The starting design is a nanobody of 121 residues, directed at an Asp23/Gls24 family envelope stress response protein from Mycolicibacterium. All structures here are models, and every gain or loss in binding is a computed estimate, not a measurement.

Target sequence: MADDSIQDGLADPGGRGELVVLDRVAQRLAVHAARLTGGVHPHSAGLDRLTGRELPRATVSIAGDRARVQVTIAVGWPQPAIGVAAAVQRNVAEALRTYAALTVDRVDVAIDAVVDPMPSDRTVR

Starting design: QVQLQESGGGLEQPGGSLRLSCATSGVISSFLFLGWYRQAPGKQRELVATFVKGKGPLYADFVEGRFTISRDNAKNTVYLQMNGLRPEDTAVYYCHADLLDRRSGDVEDYWGQGTQVTVSS

The predicted pose of the binder on its target:
């Protein structure tokens, strides 16, 4: 049984007509890698879904086969925030190398919220 | 456009197994991501496992090798085999797909209605 390579959709970064597609795919990979990292908590409040401020979120800038990534996350209290950020860096870089064939120059991780995973209701959020 | 329908949830004992199915109305190999989220009572929805188009699966750290995602292209169905079930796996499990519109570059999310998995303590 043949598994299709990502080259037909994801791993062909040099294709002239697909550059926009690669950027979006890389952005989605980064978001998914962050979501899968232990300690990263999904975070959406009020109008965040409508304005694209849901967490985790990522931007990926690609030049040739090289990528720079900015990831913004929420961390679930009381997780060790620095450790979570480091794991996000590793997982995002690995996903982009493995599934998008990108050389990752850097992954910057910002922690924008610390969330109680079992909040009491009504105070905020 | 795309419809996702989960099945296979139920009540199980710790250490037990369940297999979830998600039938899709789309061509399964065309999805950029196709997989499973879960939502436990009082918690937000979290990603469990997903296929990456043309590649392989990704798993959340909490899966710890207990779950396996698989697919049957002929049936347009993705599966989640869950072994070693624990009470903290109790949740509604949702099938989820990302579809990339190659012409616009937009990504559209599709969700199923969910299937309940309950693991007794």
């Amino acid at each position: 049984m043949a598994d299709d390579s990502i080259q037909d959709g994801l791993a062909d970064p040099g294709g002239r007509g697909e550059l926009v597609v690669l950027d979006r795919v890389a952005q989605r990979l980064a978001v998914h890698a962050a979501r899968l990292t232990g300690g990263v908590h999904p975070h959406s409040a009020g109008l965040d879904r409508l304005t694209g401020r849901e967490l985790p979120r990522a931007t990926v800038s690609i030049a040739g086969d090289r990528a720079r990534v900015q990831v913004t996350i929420a961390v679930g209290w009381p997780q060790p925030a620095i450790g979570v950020a480091a794991a996000v860096q590793r997982n995002v870089a690995e996903a982009l190398r493995t599934y998008a064939a990108l050389t990752v120059d850097r992954v910057d991780v910002a922690i924008d919220a610390v969330v109680d995973p079992m909040p009491s209701d009504r105070t905020v959020r | 456009q795309v419809q996702l329908q989960e099945s296979g949830g139920g009540l199980e004992q710790p250490g037990g197994s369940l297999r979830l199915s998600c039938a899709t109305s789309g061509v399964i190999s065309s999805f950029l991501f196709l997989g499973w989220y879960r939502q436990a009572p009082g918690k937000q929805r979290e990603l469990v496992a997903t296929f990456v188009k043309g590649k392989g699966p990704l798993y959340a750290d909490f899966v710890e090798g207990r779950f396996t995602i698989s697919r049957d292209n002929a049936k347009n169905t993705v599966y989640l085999q869950m072994n070693g079930l624990r009470p903290e796996d109790t949740a509604v499990y949702y099938c989820h797909a990302d579809l990339l519109d190659r012409r616009s570059g937009d990504v559209e999310d599709y969700w199923g209605q969910g299937t309940q998995v309950t693991v007794s303590s």

Residues are numbered sequentially along each chain, without an antibody numbering scheme. The nanobody lies along the target helix bearing Arg24, Val25, Arg28, Leu29, His32, Arg35 and Leu36. CDR1 covers its middle, CDR3 meets Arg24 and Arg28 and reaches to Glu18, and CDR2 gathers around the target's Tyr99. The framework also takes part, touching the far end of the helix and the loop that follows.

## Trial 1: Glu108 to Asp

The binder's Glu108, in CDR3, has no lasting contact with the target. Shortening it to Asp lowers the predicted affinity. Asp108 makes no contact either. Elsewhere, the binder's Asp106 gains a salt bridge to the target's Arg24, while its Leu32, Gln44 and Val52 lose contact with Arg28, His41 and Leu29 respectively. The cost therefore appears indirect.

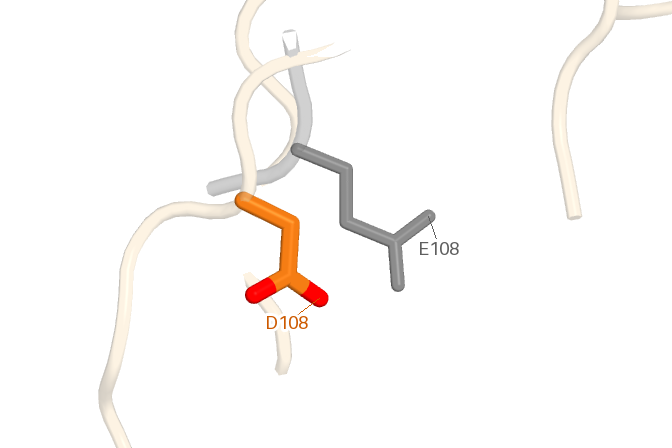
Glu108 to Asp, with the old side chain gray and the new one orange; target residues, blue in these close-ups, are too distant to be drawn here. Dashes in these pictures mark polar contacts in a single prediction; the discussion ignores those that don't recur across predictions.

## Trial 2: Lys55 to Val

The binder's Lys55, in CDR2, rests against the target's Tyr99. Val in its place seems strongly unfavorable to predicted binding. No reliable arrangement of the complex emerges. A short, branched side chain may lack the reach that lets lysine lie along an aromatic ring.

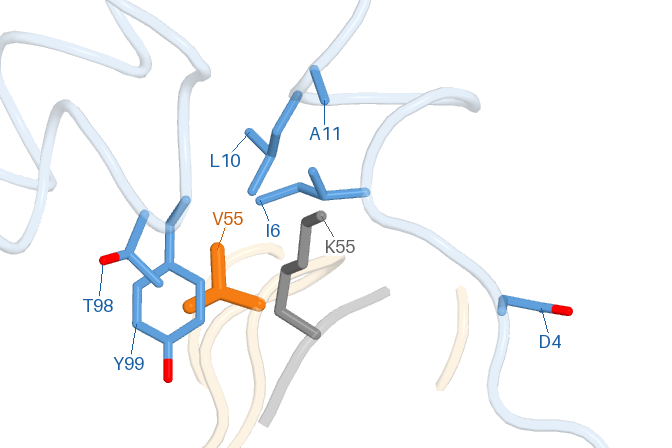
Lys55 to Val, laid onto the earlier pose, near the target's Asp4, Ile6 and Tyr99.

## Trial 3: Lys55 to His

The same lysine, still beside the target's Tyr99, becomes His. The change sharply impairs modelled binding, and the nanobody's placement is uncertain. Histidine is polar but shorter, stiffer and mostly uncharged, so it probably imitates lysine poorly.

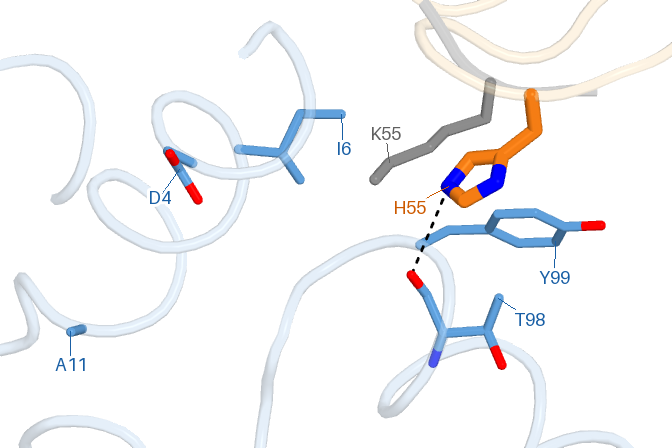
Lys55 to His, with the target's Asp4, Ile6, Thr98 and Tyr99.

## Trial 4: Leu32 to Ile

The binder's Leu32, in CDR1, lies against the target's Val25 and Arg28. Against the running best, Ile here is predicted to make a much poorer binder, with no dependable pose. The two residues are alike in size and hydrophobicity, which suggests that branching next to the backbone spoils the fit.

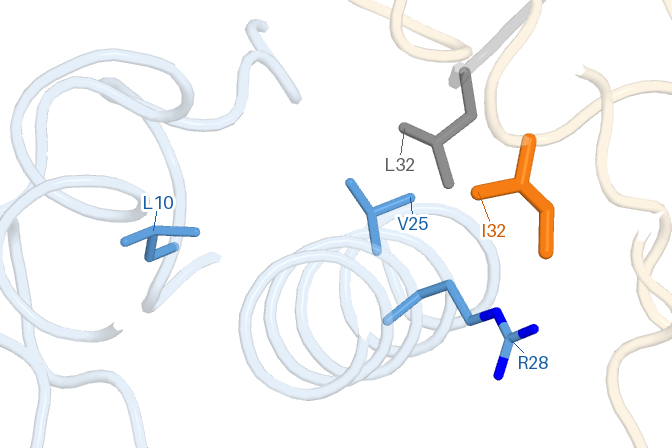
Leu32 to Ile, with the target's Leu10, Val25 and Arg28.

## Trial 5: Asp98 to Leu

The binder's Asp98, in CDR3, forms a salt bridge with the target's Arg28. With Leu there, computed binding deteriorates severely, and the complex cannot be modelled with confidence. The likely cause is that the arginine faces a hydrocarbon where it had a countercharge.

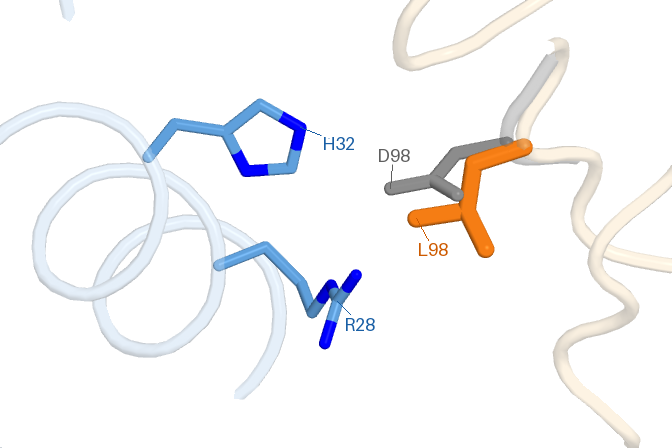
Asp98 to Leu, laid onto the earlier pose, beside the target's Arg28 and His32.

## Trial 6: Lys55 to Leu

Leu replaces the binder's Lys55, which leans on the target's Tyr99. Predicted affinity falls steeply, and no trustworthy pose is found. Leucine extends further than valine yet fares similarly, so hydrophobic bulk seems no substitute for a long, positively charged side chain.

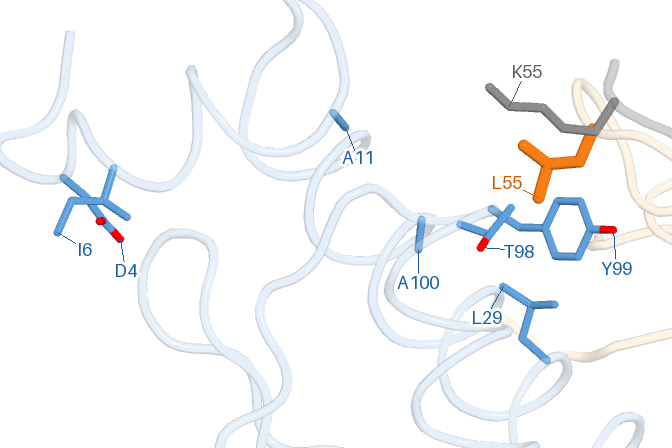
Lys55 to Leu, with the target's Ile6, Leu29, Thr98 and Tyr99.

## Trial 7: Pro57 to Leu

The binder's Pro57, in CDR2, hydrogen bonds through its backbone to the target's Tyr99. Placing Leu here appears highly unfavorable to modelled binding and leaves the docking in doubt. Proline restricts the backbone, and may thereby hold this stretch in a shape that suits the tyrosine.

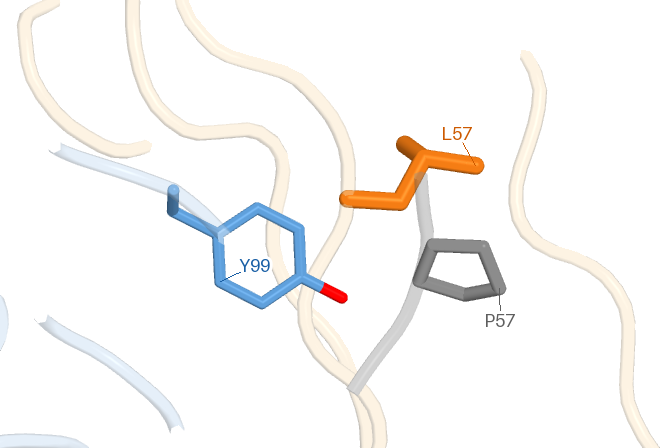
Pro57 to Leu, beside the target's Tyr99.

## Trial 8: Gly105 to Lys

The binder's Gly105, in CDR3, only grazes the target's Arg24. Changing it to Lys weakens predicted binding. Lys105 forms a salt bridge with the target's Asp12 and touches Gly17, and the nanobody shifts. The binder's Gln44, Leu100 and Asp106 gain contacts with the target's Ser44, Val21 and Arg24 respectively. However, its Leu32 leaves Arg28, Gln44 leaves His41, and Pro57 loses its hydrogen bond to Tyr99. The new contacts apparently do not repay the disturbance.

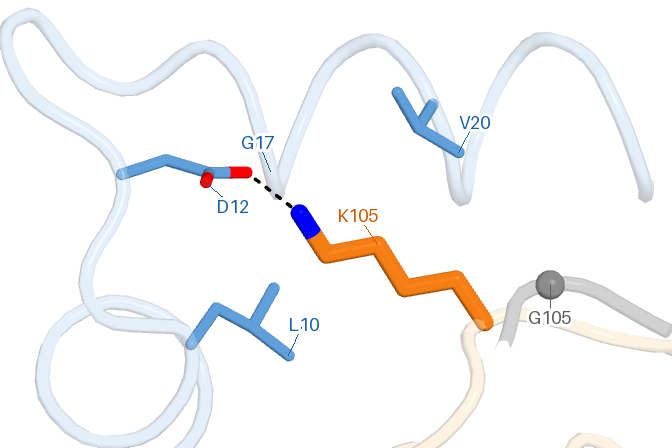
Gly105 to Lys, with the target's Leu10, Asp12, Gly17 and Val20.

## Trial 9: Asp98 to His

The binder's Asp98, partner to the target's Arg28, becomes His. The result is expected to be a far poorer binder than the running best, and its position on the target is unresolved. Histidine can hydrogen bond but lacks a negative charge, which suggests that polarity alone is insufficient.

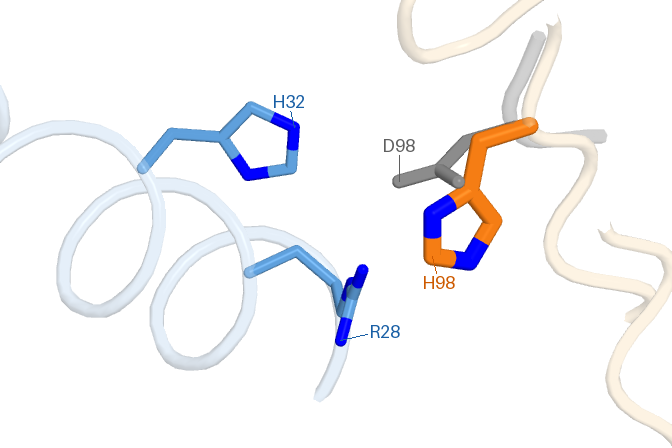
Asp98 to His, laid onto the earlier pose, beside the target's Arg28 and His32.

## Trial 10: Leu58 to Lys

The binder's Leu58, in CDR2, nestles against the target's Leu36 and Tyr99. With Lys substituted, predicted binding deteriorates greatly, and no credible pose remains. The change probably removes a well-fitted hydrophobic group while pushing a charge into a largely nonpolar patch.

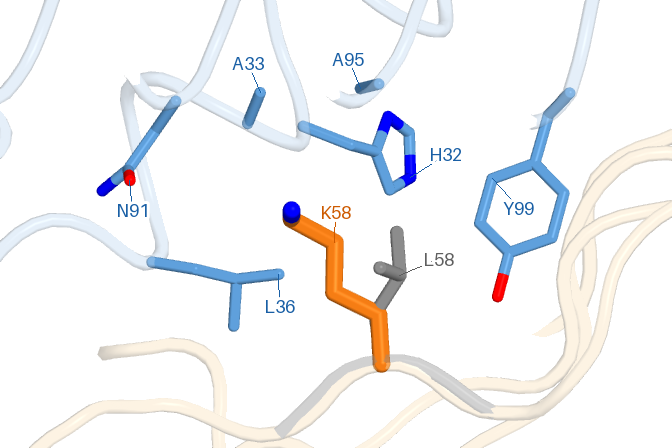
Leu58 to Lys, laid onto the earlier pose, near the target's Leu36, Ala95 and Tyr99.

## Trial 11: Gly56 to Met

The binder's Gly56, in CDR2, just brushes the target's Tyr99. When it becomes Met, computed affinity falls. The Met56 backbone now hydrogen bonds to Tyr99, while the binder's Pro57 loses its own bond. One interaction is merely traded for another, and the loop may need glycine's backbone freedom.

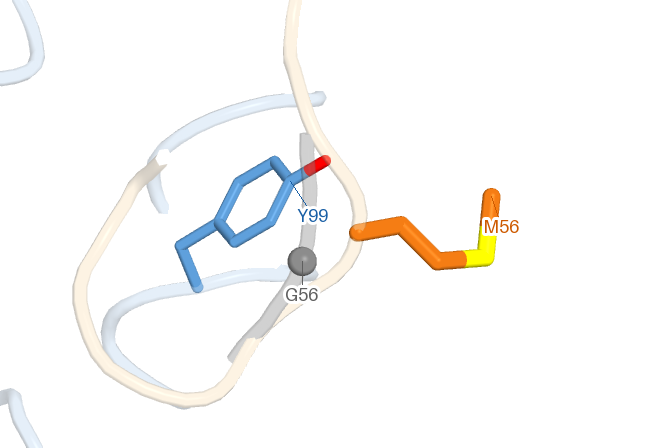
Gly56 to Met, beside the target's Tyr99.

## Trial 12: Lys55 to Arg

Arg takes the place of the binder's Lys55, next to the target's Tyr99. It seems unfavorable to predicted binding, though less so than Val, His or Leu. Arg55 keeps the Tyr99 contact, hydrogen bonds to that residue's backbone and touches the target's Ile6. Retaining length and positive charge may limit the damage, but the contacts do not explain why lysine is preferred.

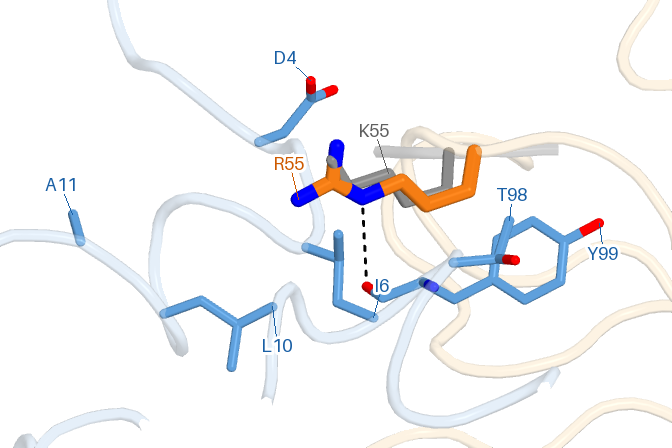
Lys55 to Arg, with the target's Asp4, Ile6, Thr98 and Tyr99.

## Trial 13: Leu58 to Ile

The binder's Leu58, which meets the target's Leu36 and Tyr99, is exchanged for its isomer Ile. This badly impairs modelled binding, and the pose becomes unreliable. Since hydrophobicity is preserved, the position seems to need leucine's shape as well as its nonpolar character.

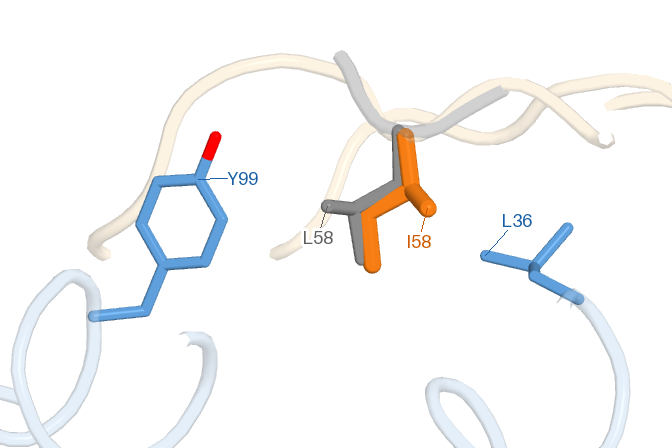
Leu58 to Ile, laid onto the earlier pose, beside the target's Leu36 and Tyr99.

## Trial 14: Ser104 to Thr

The binder's Ser104, in CDR3, makes no consistent contact with the target. Thr here is predicted to give a better binder, and the variant becomes the running best. Thr104 also stays clear of the target, though the binder's Asp61, in the framework, now touches the target's Thr37. The added methyl group might steady the loop, but the contacts offer no direct explanation.

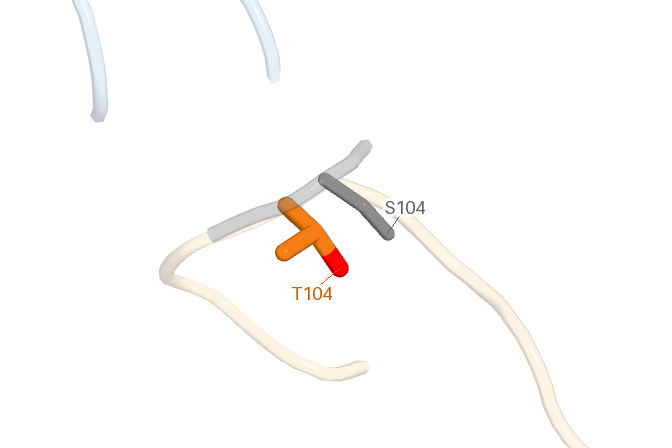
Ser104 to Thr, with no target residue close enough to be drawn.

## Trial 15: Lys53 to Ser

The binder's Lys53, in CDR2, has no regular partner on the target. With Ser in its place, predicted binding improves, and the change is carried forward alongside Thr104. Ser53 forms no lasting contact either, so the interface does not account for the gain. A small, neutral residue may simply suit the loop better.

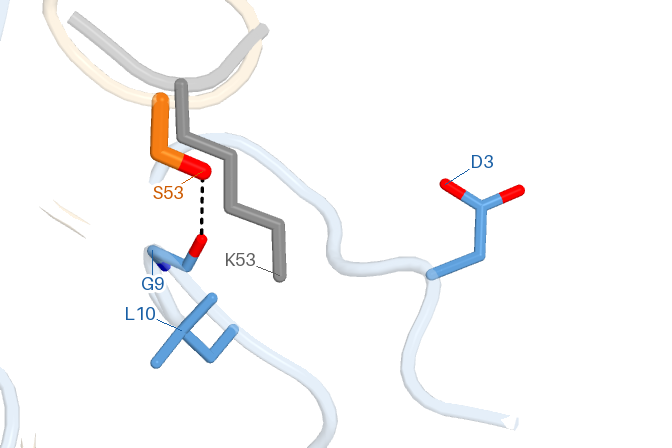
Lys53 to Ser, with the target's Asp3, Gly9 and Leu10.

## Trial 16: Val107 to Ile

In the running best, the binder's Val107, in CDR3, sits against the target's Arg28. Enlarging it to Ile lowers the expected affinity. Ile107 touches both Arg24 and Arg28, the binder's Asp109 gains a salt bridge to Arg28, and its Gly56 backbone bonds to the target's Tyr99. These additions leave the decline unexplained, and show that more contacts need not mean a better design.

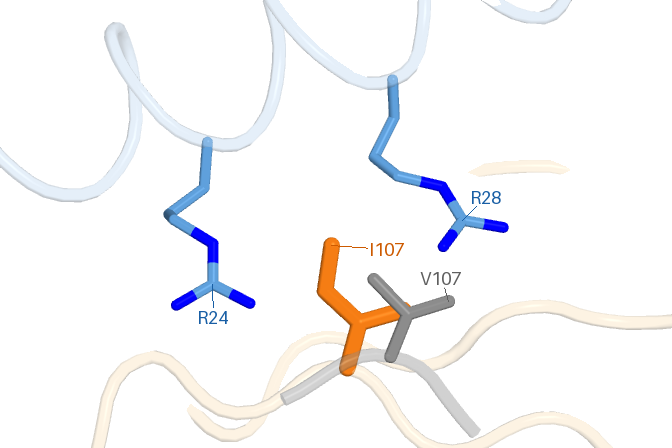
Val107 to Ile, beside the target's Arg24 and Arg28.

## Trial 17: Pro57 to Phe

The binder's Pro57, whose backbone bonds to the target's Tyr99, becomes Phe. The change appears very unfavorable to computed binding. Phe57 retains the hydrogen bond, so that bond alone is not enough. As with Leu, the loss of proline's rigidity or the added bulk is a plausible cause.

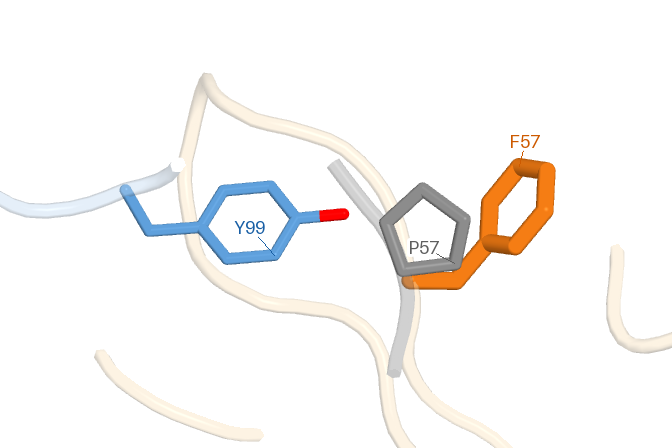
Pro57 to Phe, beside the target's Tyr99.

## Trial 18: Asp98 to Glu

The binder's Asp98, paired with the target's Arg28, is lengthened to Glu. This improves predicted binding, and the change is kept. Glu98 preserves the salt bridge and adds a hydrogen bond to the target's His32. Unlike Leu and His it retains the negative charge, and its extra methylene probably lets one carboxylate reach both residues.

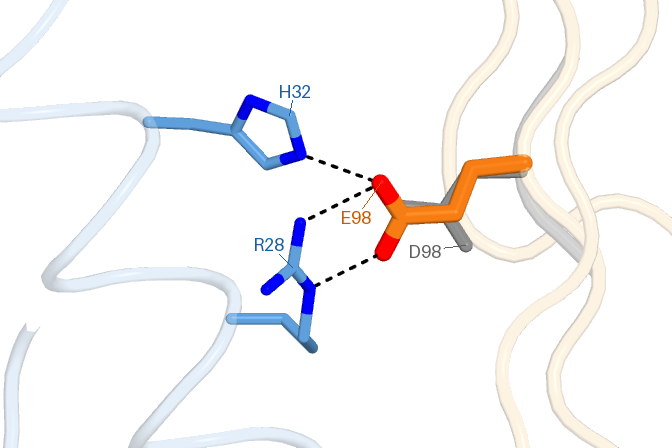
Asp98 to Glu, beside the target's Arg28 and His32.

The best design overall thus combines Ser104 to Thr, Lys53 to Ser and Asp98 to Glu. It is predicted to bind far better than the start, and its interface is modelled with confidence.

Final design: QVQLQESGGGLEQPGGSLRLSCATSGVISSFLFLGWYRQAPGKQRELVATFVSGKGPLYADFVEGRFTISRDNAKNTVYLQMNGLRPEDTAVYYCHAELLDRRTGDVEDYWGQGTQVTVSS

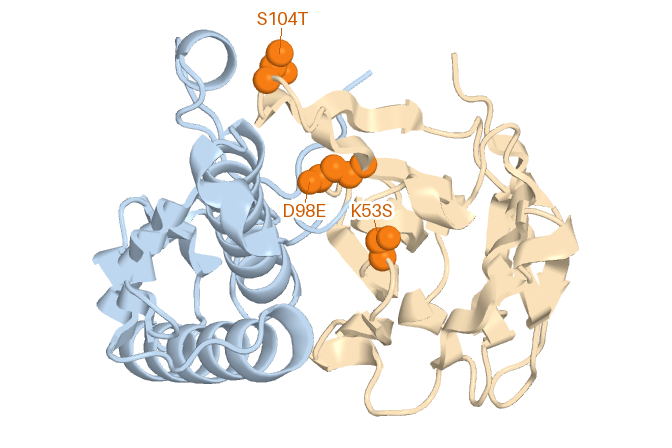
The final complex, with the target pale blue, the binder pale orange and the side chains that differ from the start as orange spheres.

## What the target wants from a binder

Along the target's helix, the predictions favor an acid at binder position 98, best of all Glu, which serves both Arg28 and His32. Around it they favor the binder's Leu32 against Val25 and Arg28, Val over Ile at 107, and Gly over Lys at 105, whose backbone bonds to Arg24 in the final model. At the target's Tyr99, they favor the binder's long, charged Lys55, flexible Gly56, rigid Pro57 and hydrophobic Leu58, which also covers Leu36.

Other binder residues support the interface but remain untested. Phe33, Leu47 and Val52 cover the helix, Leu100 meets the target's Arg24, Tyr37 bonds to Arg35, Gln44 touches His41 and Pro42, and Asp61 bonds to the backbone of Leu36 and Gly38. Away from direct contact, the models prefer Ser53, Thr104 and Glu108 in the binder.

The predictions argue against removing the charge at 55 or 98, swapping Leu for Ile at 32 or 58, and putting large side chains at 56, 57 or 105. They favor preserving the existing fit over gaining new contacts at its expense.